Interviewer: The target is a reverse transcriptase from Caenogastropoda: MAKLGAEDEQENNPVSLTEMKTIIKSLHRTPQPQDSYHLLSRPQQVVIFRLRTGHNRLNQHLHGKLHVVPSPMCSCGEAEQDTAHILRDCRNHQVLREEIWPMPESLHNKLYGPVAALQRTTNYISRSGLQV

The starting minibinder is: RRFFLIDGENVLELFAENEESKEDYQDSLLSSGEFSELQEKLDEYEDFLEDILEEDNFEEYSPEDQLEFLLDFIVTIDPSYSKVIVD

Predicted structure:
Amino acid sequence: MAKLGAEDEQENNPVSLTEMKTIIKSLHRTPQPQDSYHLLSRPQQVVIFRLRTGHNRLNQHLHGKLHVVPSPMCSCGEAEQDTAHILRDCRNHQVLREEIWPMPESLHNKLYGPVAALQRTTNYISRSGLQV
Amino acid sequence: RRFFLIDGENVLELFAENEESKEDYQDSLLSSGEFSELQEKLDEYEDFLEDILEEDNFEEYSPEDQLEFLLDFIVTIDPSYSKVIVD
């Protein structure tokens, strides 16, 4: 009796559109962060857009979403070629990464950091010869 | 999945394949003028968007991936918007 009463208090009804709007609006507004993206040149903006969103010319995307290459794997043989792999791990570019980032830098800061961090990332892509 | 665009105060649900639900939902929100600033921003970036859609094989995406691409674009050019996906 008591267990059935407690379970009956839980509703599994679908959330209506109006209720969904209320739930989403009850989320606190995130303070608008300083966004360095608008400070970039258009070519830099294209690179950062492709790296952030994954809508790029790396093999994971070309294979998984566009089906135009036979494999998602990086030519290095160690992992799928995606944004995280090329910016953080890929041995094909390790010497360049160590030159450009002599102090450790998070993947998040490489993609969402201040304008200098974003420009450093675009410089890495340019010097690597990667097409993103 | 269900896709939402949020500007802190307003919510717009977007549909990849259901134009009738999209029209009903959008008519309610757009009649208030809630997204006029988004329209201006998209007009500002129109040439950039057209170039990247052509270069990035947009027409080869599924409808749902096309919608996500456009939401990712909006959030990238103006972070005052948020993308929310509900499974």
């Amino acid at each position: 009796m008591a267990k059935l009463g407690a379970e009956d208090e839980q509703e599994n009804n679908p959330v209506s559109l109006t209720e969904m709007k209320t739930i989403i609006k009850s989320l606190h507004r995130t303070p608008q962060p300083q966004d360095s993206y608008h400070l970039l040149s258009r070519p830099q903006q294209v690179v950062i857009f492709r790296l952030r969103t994954g809508h790029n010319r790396l093999n994971q995307h070309l294979h998984g979403k566009l089906h135009v290459v036979p494999s998602p794997m990086c030519s290095c043989g160690e992992a799928e070629q995606d944004t995280a792999h090329i910016l953080r791990d890929c041995r094909n570019h390790q010497v360049l990464r160590e030159e450009i980032w002599p102090m450790p830098e998070s993947l998040h800061n490489k993609l969402y950091g201040p304008v200098a961090a974003l420009q450093r990332t675009t410089n890495y892509i340019s010097r690597s010869g990667l097409q993103v | 999945r269900r896709f939402f665009l949020i500007d802190g105060e307003n919510v717009l649900e977007l549909f990849a394949e259901n134009e009738e639900s999209k029209e009903d939902y959008q008519d309610s929100l757009l009649s208030s003028g809630e997204f006029s600033e988004l329209q201006e921003k998209l007009d500002e970036y129109e040439d950039f968007l057209e170039d990247i859609l052509e270069e990035d094989n947009f027409e080869e995406y599924s409808p749902e991936d096309q919608l996500e691409f456009l939401l990712d674009f909006i959030v990238t050019i103006d972070p005052s918007y948020s993308k929310v996906i509900v499974d």

All structures and mutation effects here come from computational prediction rather than measurement.

The first round puts isoleucine in place of the binder's Arg2, glutamate in place of Asn10 and valine in place of Ile85. What happens?

Designer: Predicted binding is greatly reduced. Arg2, on the first strand, grazes target Val15, Leu17 and Met20, whereas isoleucine finds no lasting partner. The other two positions have none before or after. The binder docks differently, which these contacts hardly explain.

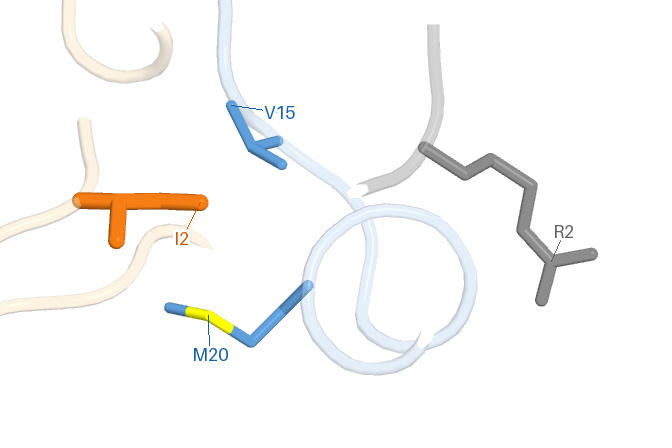
Isoleucine (new, orange) in place of Arg2 (old, gray) near target Val15 and Met20 (blue), with the old binder overlaid on the new pose. Dashes in these pictures mark polar contacts in a single prediction; only those that persist from model to model count as bonds in the text.

Interviewer: What about arginine in place of Phe48?

Designer: It ranks higher and becomes the baseline. On the second helix, phenylalanine rests against target Val46; arginine instead lies along target Arg42 and hydrogen-bonds to Gln45. A flexible side chain may suit this partly polar patch, although the shifted binder loses its salt bridges to target Arg50.

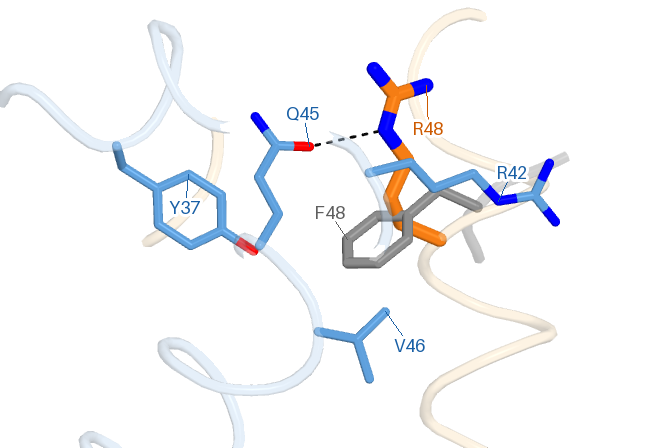
Arginine in place of Phe48, beside target Arg42, Gln45 and Val46.

Interviewer: And tyrosine in place of Phe4, leucine in place of Arg48 and phenylalanine in place of Asn57?

Designer: Predicted binding is improved, and all three carry forward. Leu48 nestles among target Tyr37, Arg42, Gln45 and Val46. Phe57, on the third helix, reaches target Leu62 and Leu66, where asparagine had no stable contact. Tyr4 keeps target Met20 but loses Ile24. Burying more nonpolar surface may help, though no mutation can be credited alone.

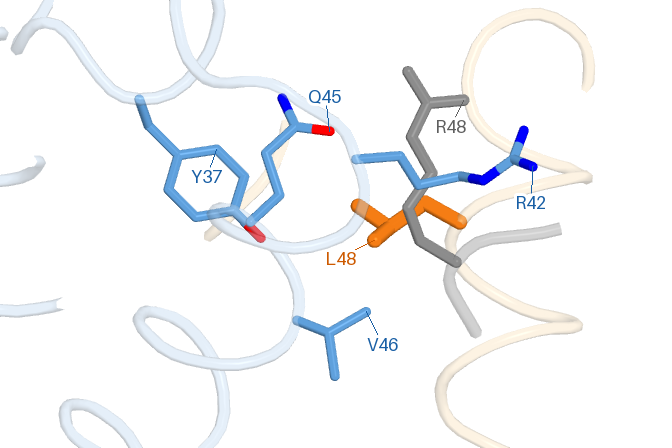
Leucine in place of Arg48, among target Tyr37, Arg42, Gln45 and Val46.

Interviewer: How does valine in place of Phe15 fare?

Designer: Predicted binding is essentially unchanged, so Phe15 stays. Either side chain in this loop only skims the target around Leu4 and Gly5.

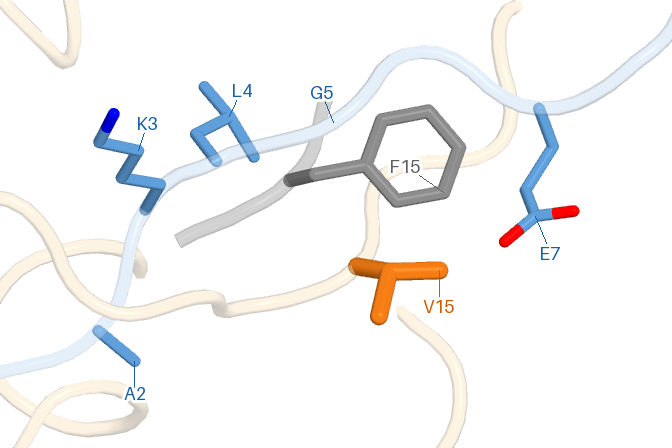
Valine in place of Phe15, near target Leu4 and Gly5.

Interviewer: Phenylalanine in place of Leu48, histidine in place of Thr76 and asparagine in place of Asp87?

Designer: Computed binding goes down. Phe48 adds target Phe49 to leucine's partners. His76, on the fourth helix, keeps threonine's contacts with target Tyr37 and Phe49, hydrogen-bonds to that tyrosine and reaches Arg52. Position 87 stays unengaged. However, binder Asp47 loses its salt bridge to target Arg42, perhaps because the larger rings displace the binder.

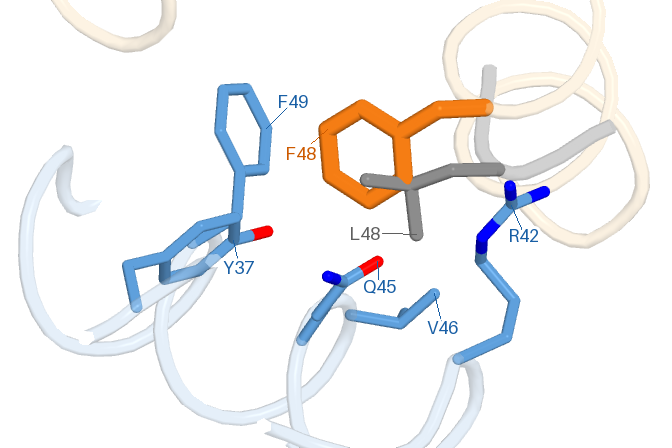
Phenylalanine in place of Leu48, with target Tyr37, Arg42 and Phe49.

Interviewer: What does phenylalanine in place of Ser28 do?

Designer: It ranks about level with the baseline and is not kept. This first-helix position already touches target Leu4, and the ring adds Ala2 without evident benefit.

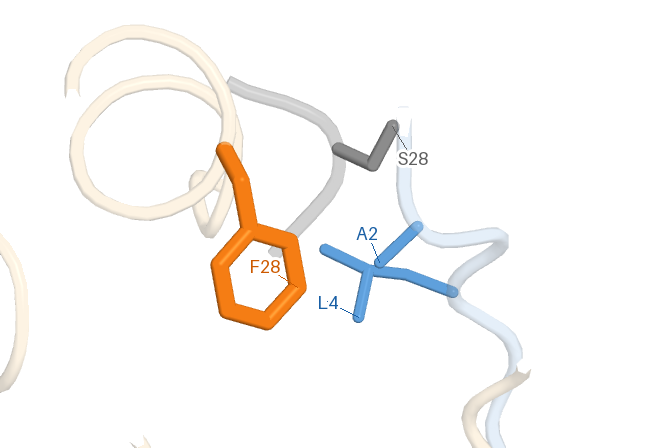
Phenylalanine in place of Ser28 near target Ala2 and Leu4, with the old binder overlaid on the new pose.

Interviewer: Valine in place of Phe15, now with leucine in place of Asp72 and threonine in place of Ser82?

Designer: That combination ranks lower. Val15 still only brushes the target, Leu72 meets target Thr53 as aspartate did, and position 82 loses a faint touch on target His28. Since Val15 alone is neutral, suspicion falls on the other two mutations, but the contacts offer no clear cause.

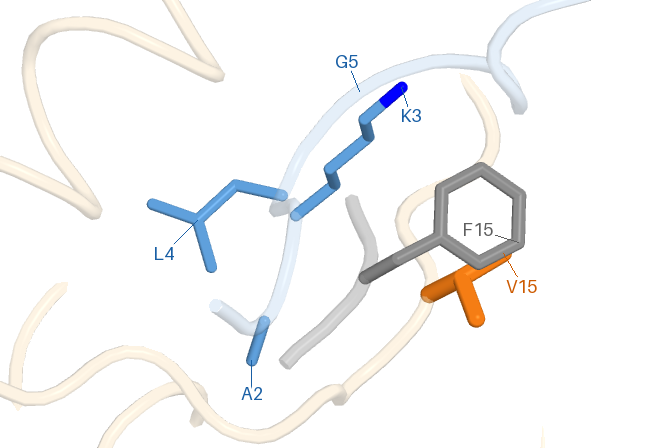
Valine in place of Phe15, near target Lys3 and Gly5.

Interviewer: Valine in place of Asp24, glutamine in place of Asp47 and tryptophan in place of Thr76?

Designer: Computed binding goes down sharply. Trp76 spreads beyond target Tyr37 and Phe49 to Gln45, Ile48 and Arg52. Meanwhile, Val24 lets go of target Met1, and neutral Gln47 cannot keep the salt bridge to target Arg42. Lost charge pairing or excess bulk could outweigh the broader contact.

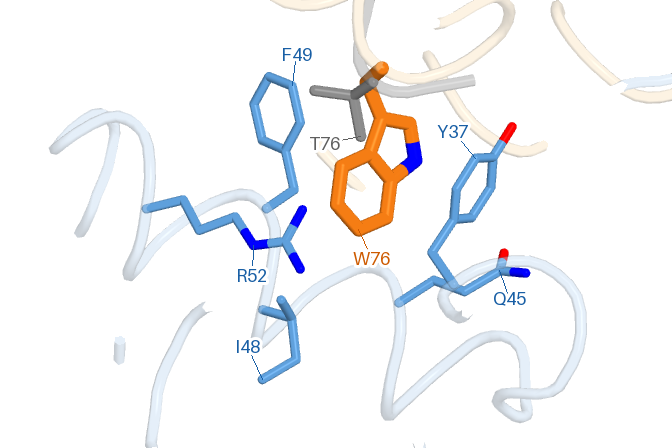
Tryptophan in place of Thr76 near target Tyr37, Phe49 and Arg52, with the old binder overlaid on the new pose.

Interviewer: Glycine in place of Glu19, valine in place of Lys22 and phenylalanine in place of Ser28?

Designer: Computed binding goes up, making this the baseline. Glu19 and Lys22 grazed target Met1, and Ser28 touched target Leu4, yet none of their replacements holds a contact. As the binder shifts, its Tyr4, Glu13 and Phe57 gain target Ile24, Leu17 and His55, respectively. The benefit may be indirect, and Phe28 alone did not provide it.

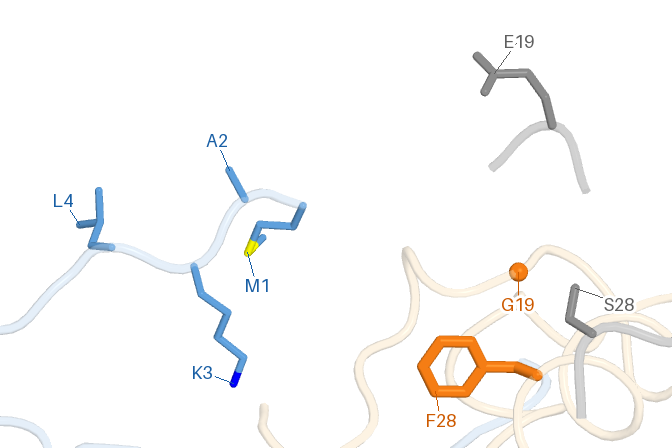
Phenylalanine in place of Ser28 and glycine in place of Glu19, with target Met1 through Leu4.

Interviewer: What about histidine in place of Phe73?

Designer: It is computed to be unfavorable. Phe73, on the fourth helix, presses against target Phe49, which histidine scarcely reaches. The smaller, more polar ring probably covers that hydrophobic side chain less well.

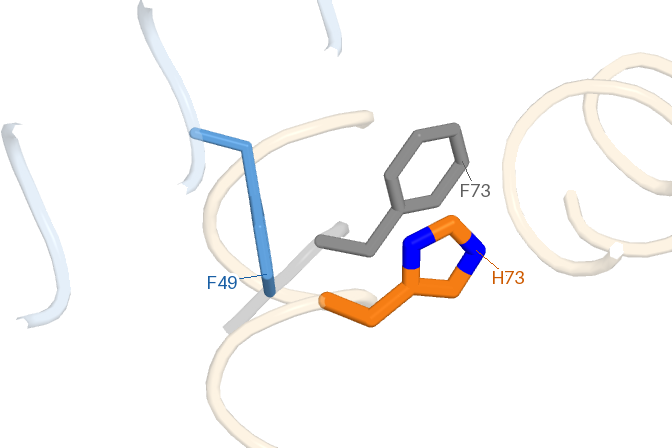
Histidine in place of Phe73, beside target Phe49.

Interviewer: Valine in place of Tyr4, tryptophan in place of Leu48 and glutamate in place of Phe69?

Designer: This round ranks far lower. Val4 loses tyrosine's hold on target Met20 and Ile24, while Trp48 adds target Phe49. Glu69 still meets target Phe49 and His55, but brings a charge where a nonpolar ring sat. Any of these could contribute.

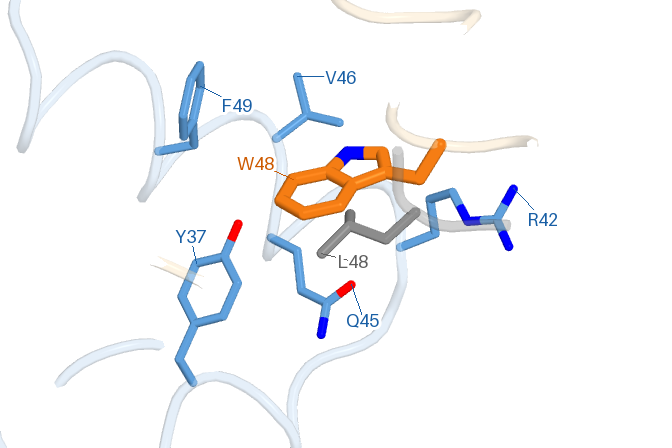
Tryptophan in place of Leu48, among target Tyr37, Val46 and Phe49.

Interviewer: Leucine in place of Tyr4, threonine in place of Phe57 and leucine in place of Ser80?

Designer: Predicted binding is strongly reduced. The binder's Leu4, like valine before it, loses target Met20 and Ile24. Thr57 keeps target Leu66 but gives up His55, Asn56 and Arg57. Leu80 brushes more of the target around Gln32 than serine did, apparently too little to offset losing both aromatic rings.

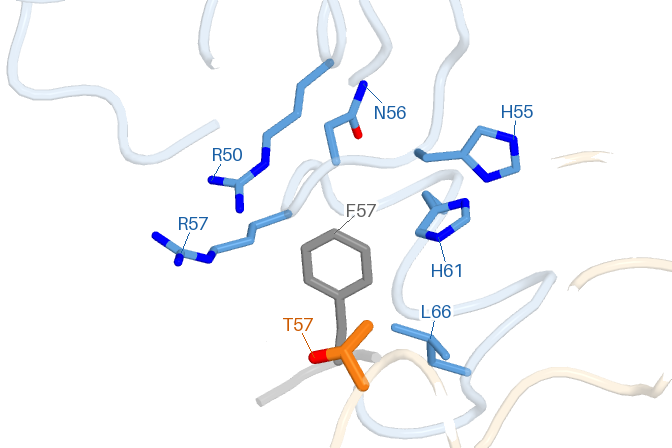
Threonine in place of Phe57, near target His55, Asn56, Arg57 and Leu66.

Interviewer: Leucine in place of Ile6, alanine in place of Asp56 and methionine in place of Ile77?

Designer: Together they are computed to be highly unfavorable. Leu6 retains target Ile24, position 56 remains unengaged, and Met77 newly reaches target Tyr37 and His38. Elsewhere, binder Val11, Glu13 and Leu48 lose target Ile24, Leu17 and Tyr37, respectively, so the new contacts may come at the expense of existing ones.

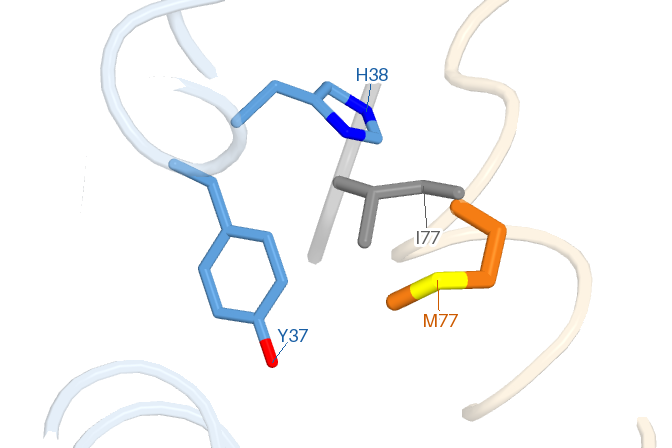
Methionine in place of Ile77, beside target Tyr37 and His38.

Interviewer: Lysine in place of Asp56, isoleucine in place of Glu60 and arginine in place of Thr76?

Designer: The design ranks much lower. Position 56 still has no partner, and Ile60 keeps target Leu66 while adding Val68. Arg76 retains threonine's contacts and forms a salt bridge with target Asp35, but also approaches target Arg52. Repulsion there may contribute.

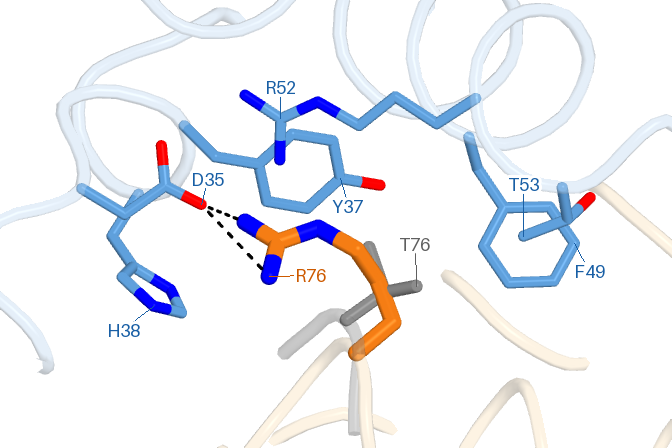
Arginine in place of Thr76, with target Asp35, Tyr37, Phe49 and Arg52.

Interviewer: How about aspartate in place of Glu13?

Designer: Predicted binding is reduced. Glu13, on the second strand, leans on target Leu17. Aspartate, one carbon shorter, loses that contact and sits near target Glu11, suggesting both poorer packing and charge repulsion.

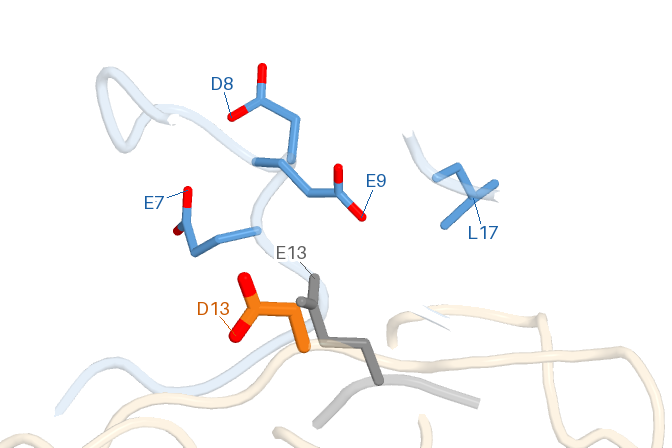
Aspartate in place of Glu13, with target Glu7, Asp8, Glu9 and Leu17.

Interviewer: Aspartate in place of Glu9, valine in place of Thr76 and valine in place of Ile85?

Designer: Computed binding goes down. Position 9 loses a light touch on target Lys25, Val76 keeps target Tyr37 and Phe49, and position 85 stays unengaged. The cause may lie in the accompanying shift, which separates binder Asp47 from target Arg42 and binder Val11 from target Ile24.

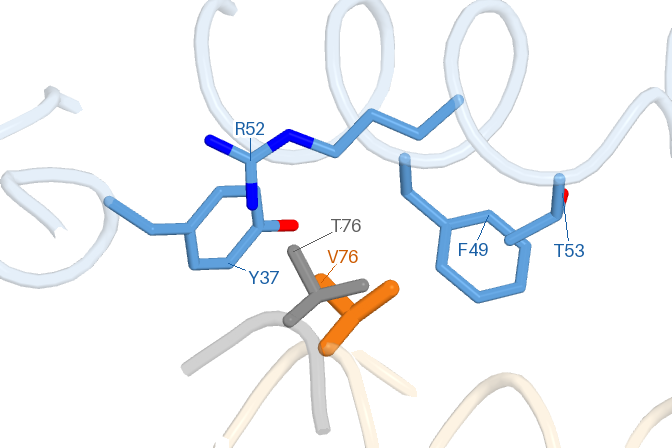
Valine in place of Thr76, beside target Tyr37 and Phe49.

Interviewer: Which design ranks highest overall?

Designer: The baseline carrying Tyr4, Gly19, Val22, Phe28, Leu48 and Phe57, which ranks far above the start and has a confidently predicted interface: RRFYLIDGENVLELFAENGESVEDYQDFLLSSGEFSELQEKLDEYEDLLEDILEEDFFEEYSPEDQLEFLLDFIVTIDPSYSKVIVD

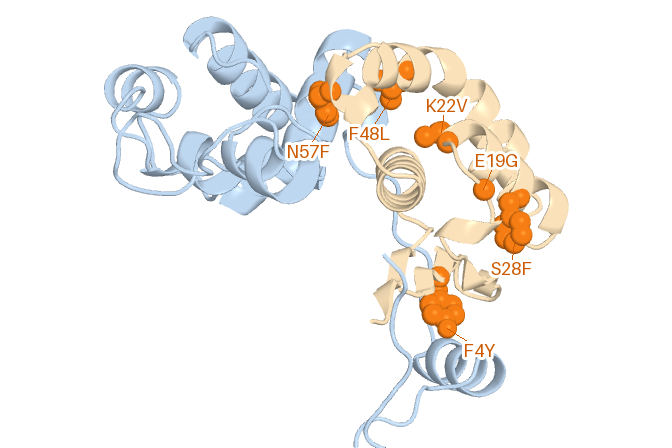
The final complex, with the target pale blue, the binder pale orange and side chains that differ from the start as orange spheres.

Interviewer: What does this target want from a binder?

Designer: The predictions favor nonpolar cover for the target's Val46 and Phe49, supplied by binder Leu48, Ile52, Phe69 and Phe73. Alongside, the binder's aromatic Phe57 and Tyr61 meet target His55 and Leu66, while its Tyr4, Ile6 and Val11 gather around target Ile24. Acidic binder residues complement the target's positive charges: Asp47 and Asp51 pair with Arg42, Glu55 with Arg50 and Arg57, and Asp65 with Lys65.

Single mutations in the binder support phenylalanine over histidine at 73, glutamate over aspartate at 13, and a flexible chain over phenylalanine at 48. Less certainly, because these mutations come in groups, the predictions favor keeping aromatics at 4 and 57 and threonine at 76. They argue against bulky rings at 48 or 76, a charge at 69, and extra contact gained at the cost of the salt bridges to target Arg42.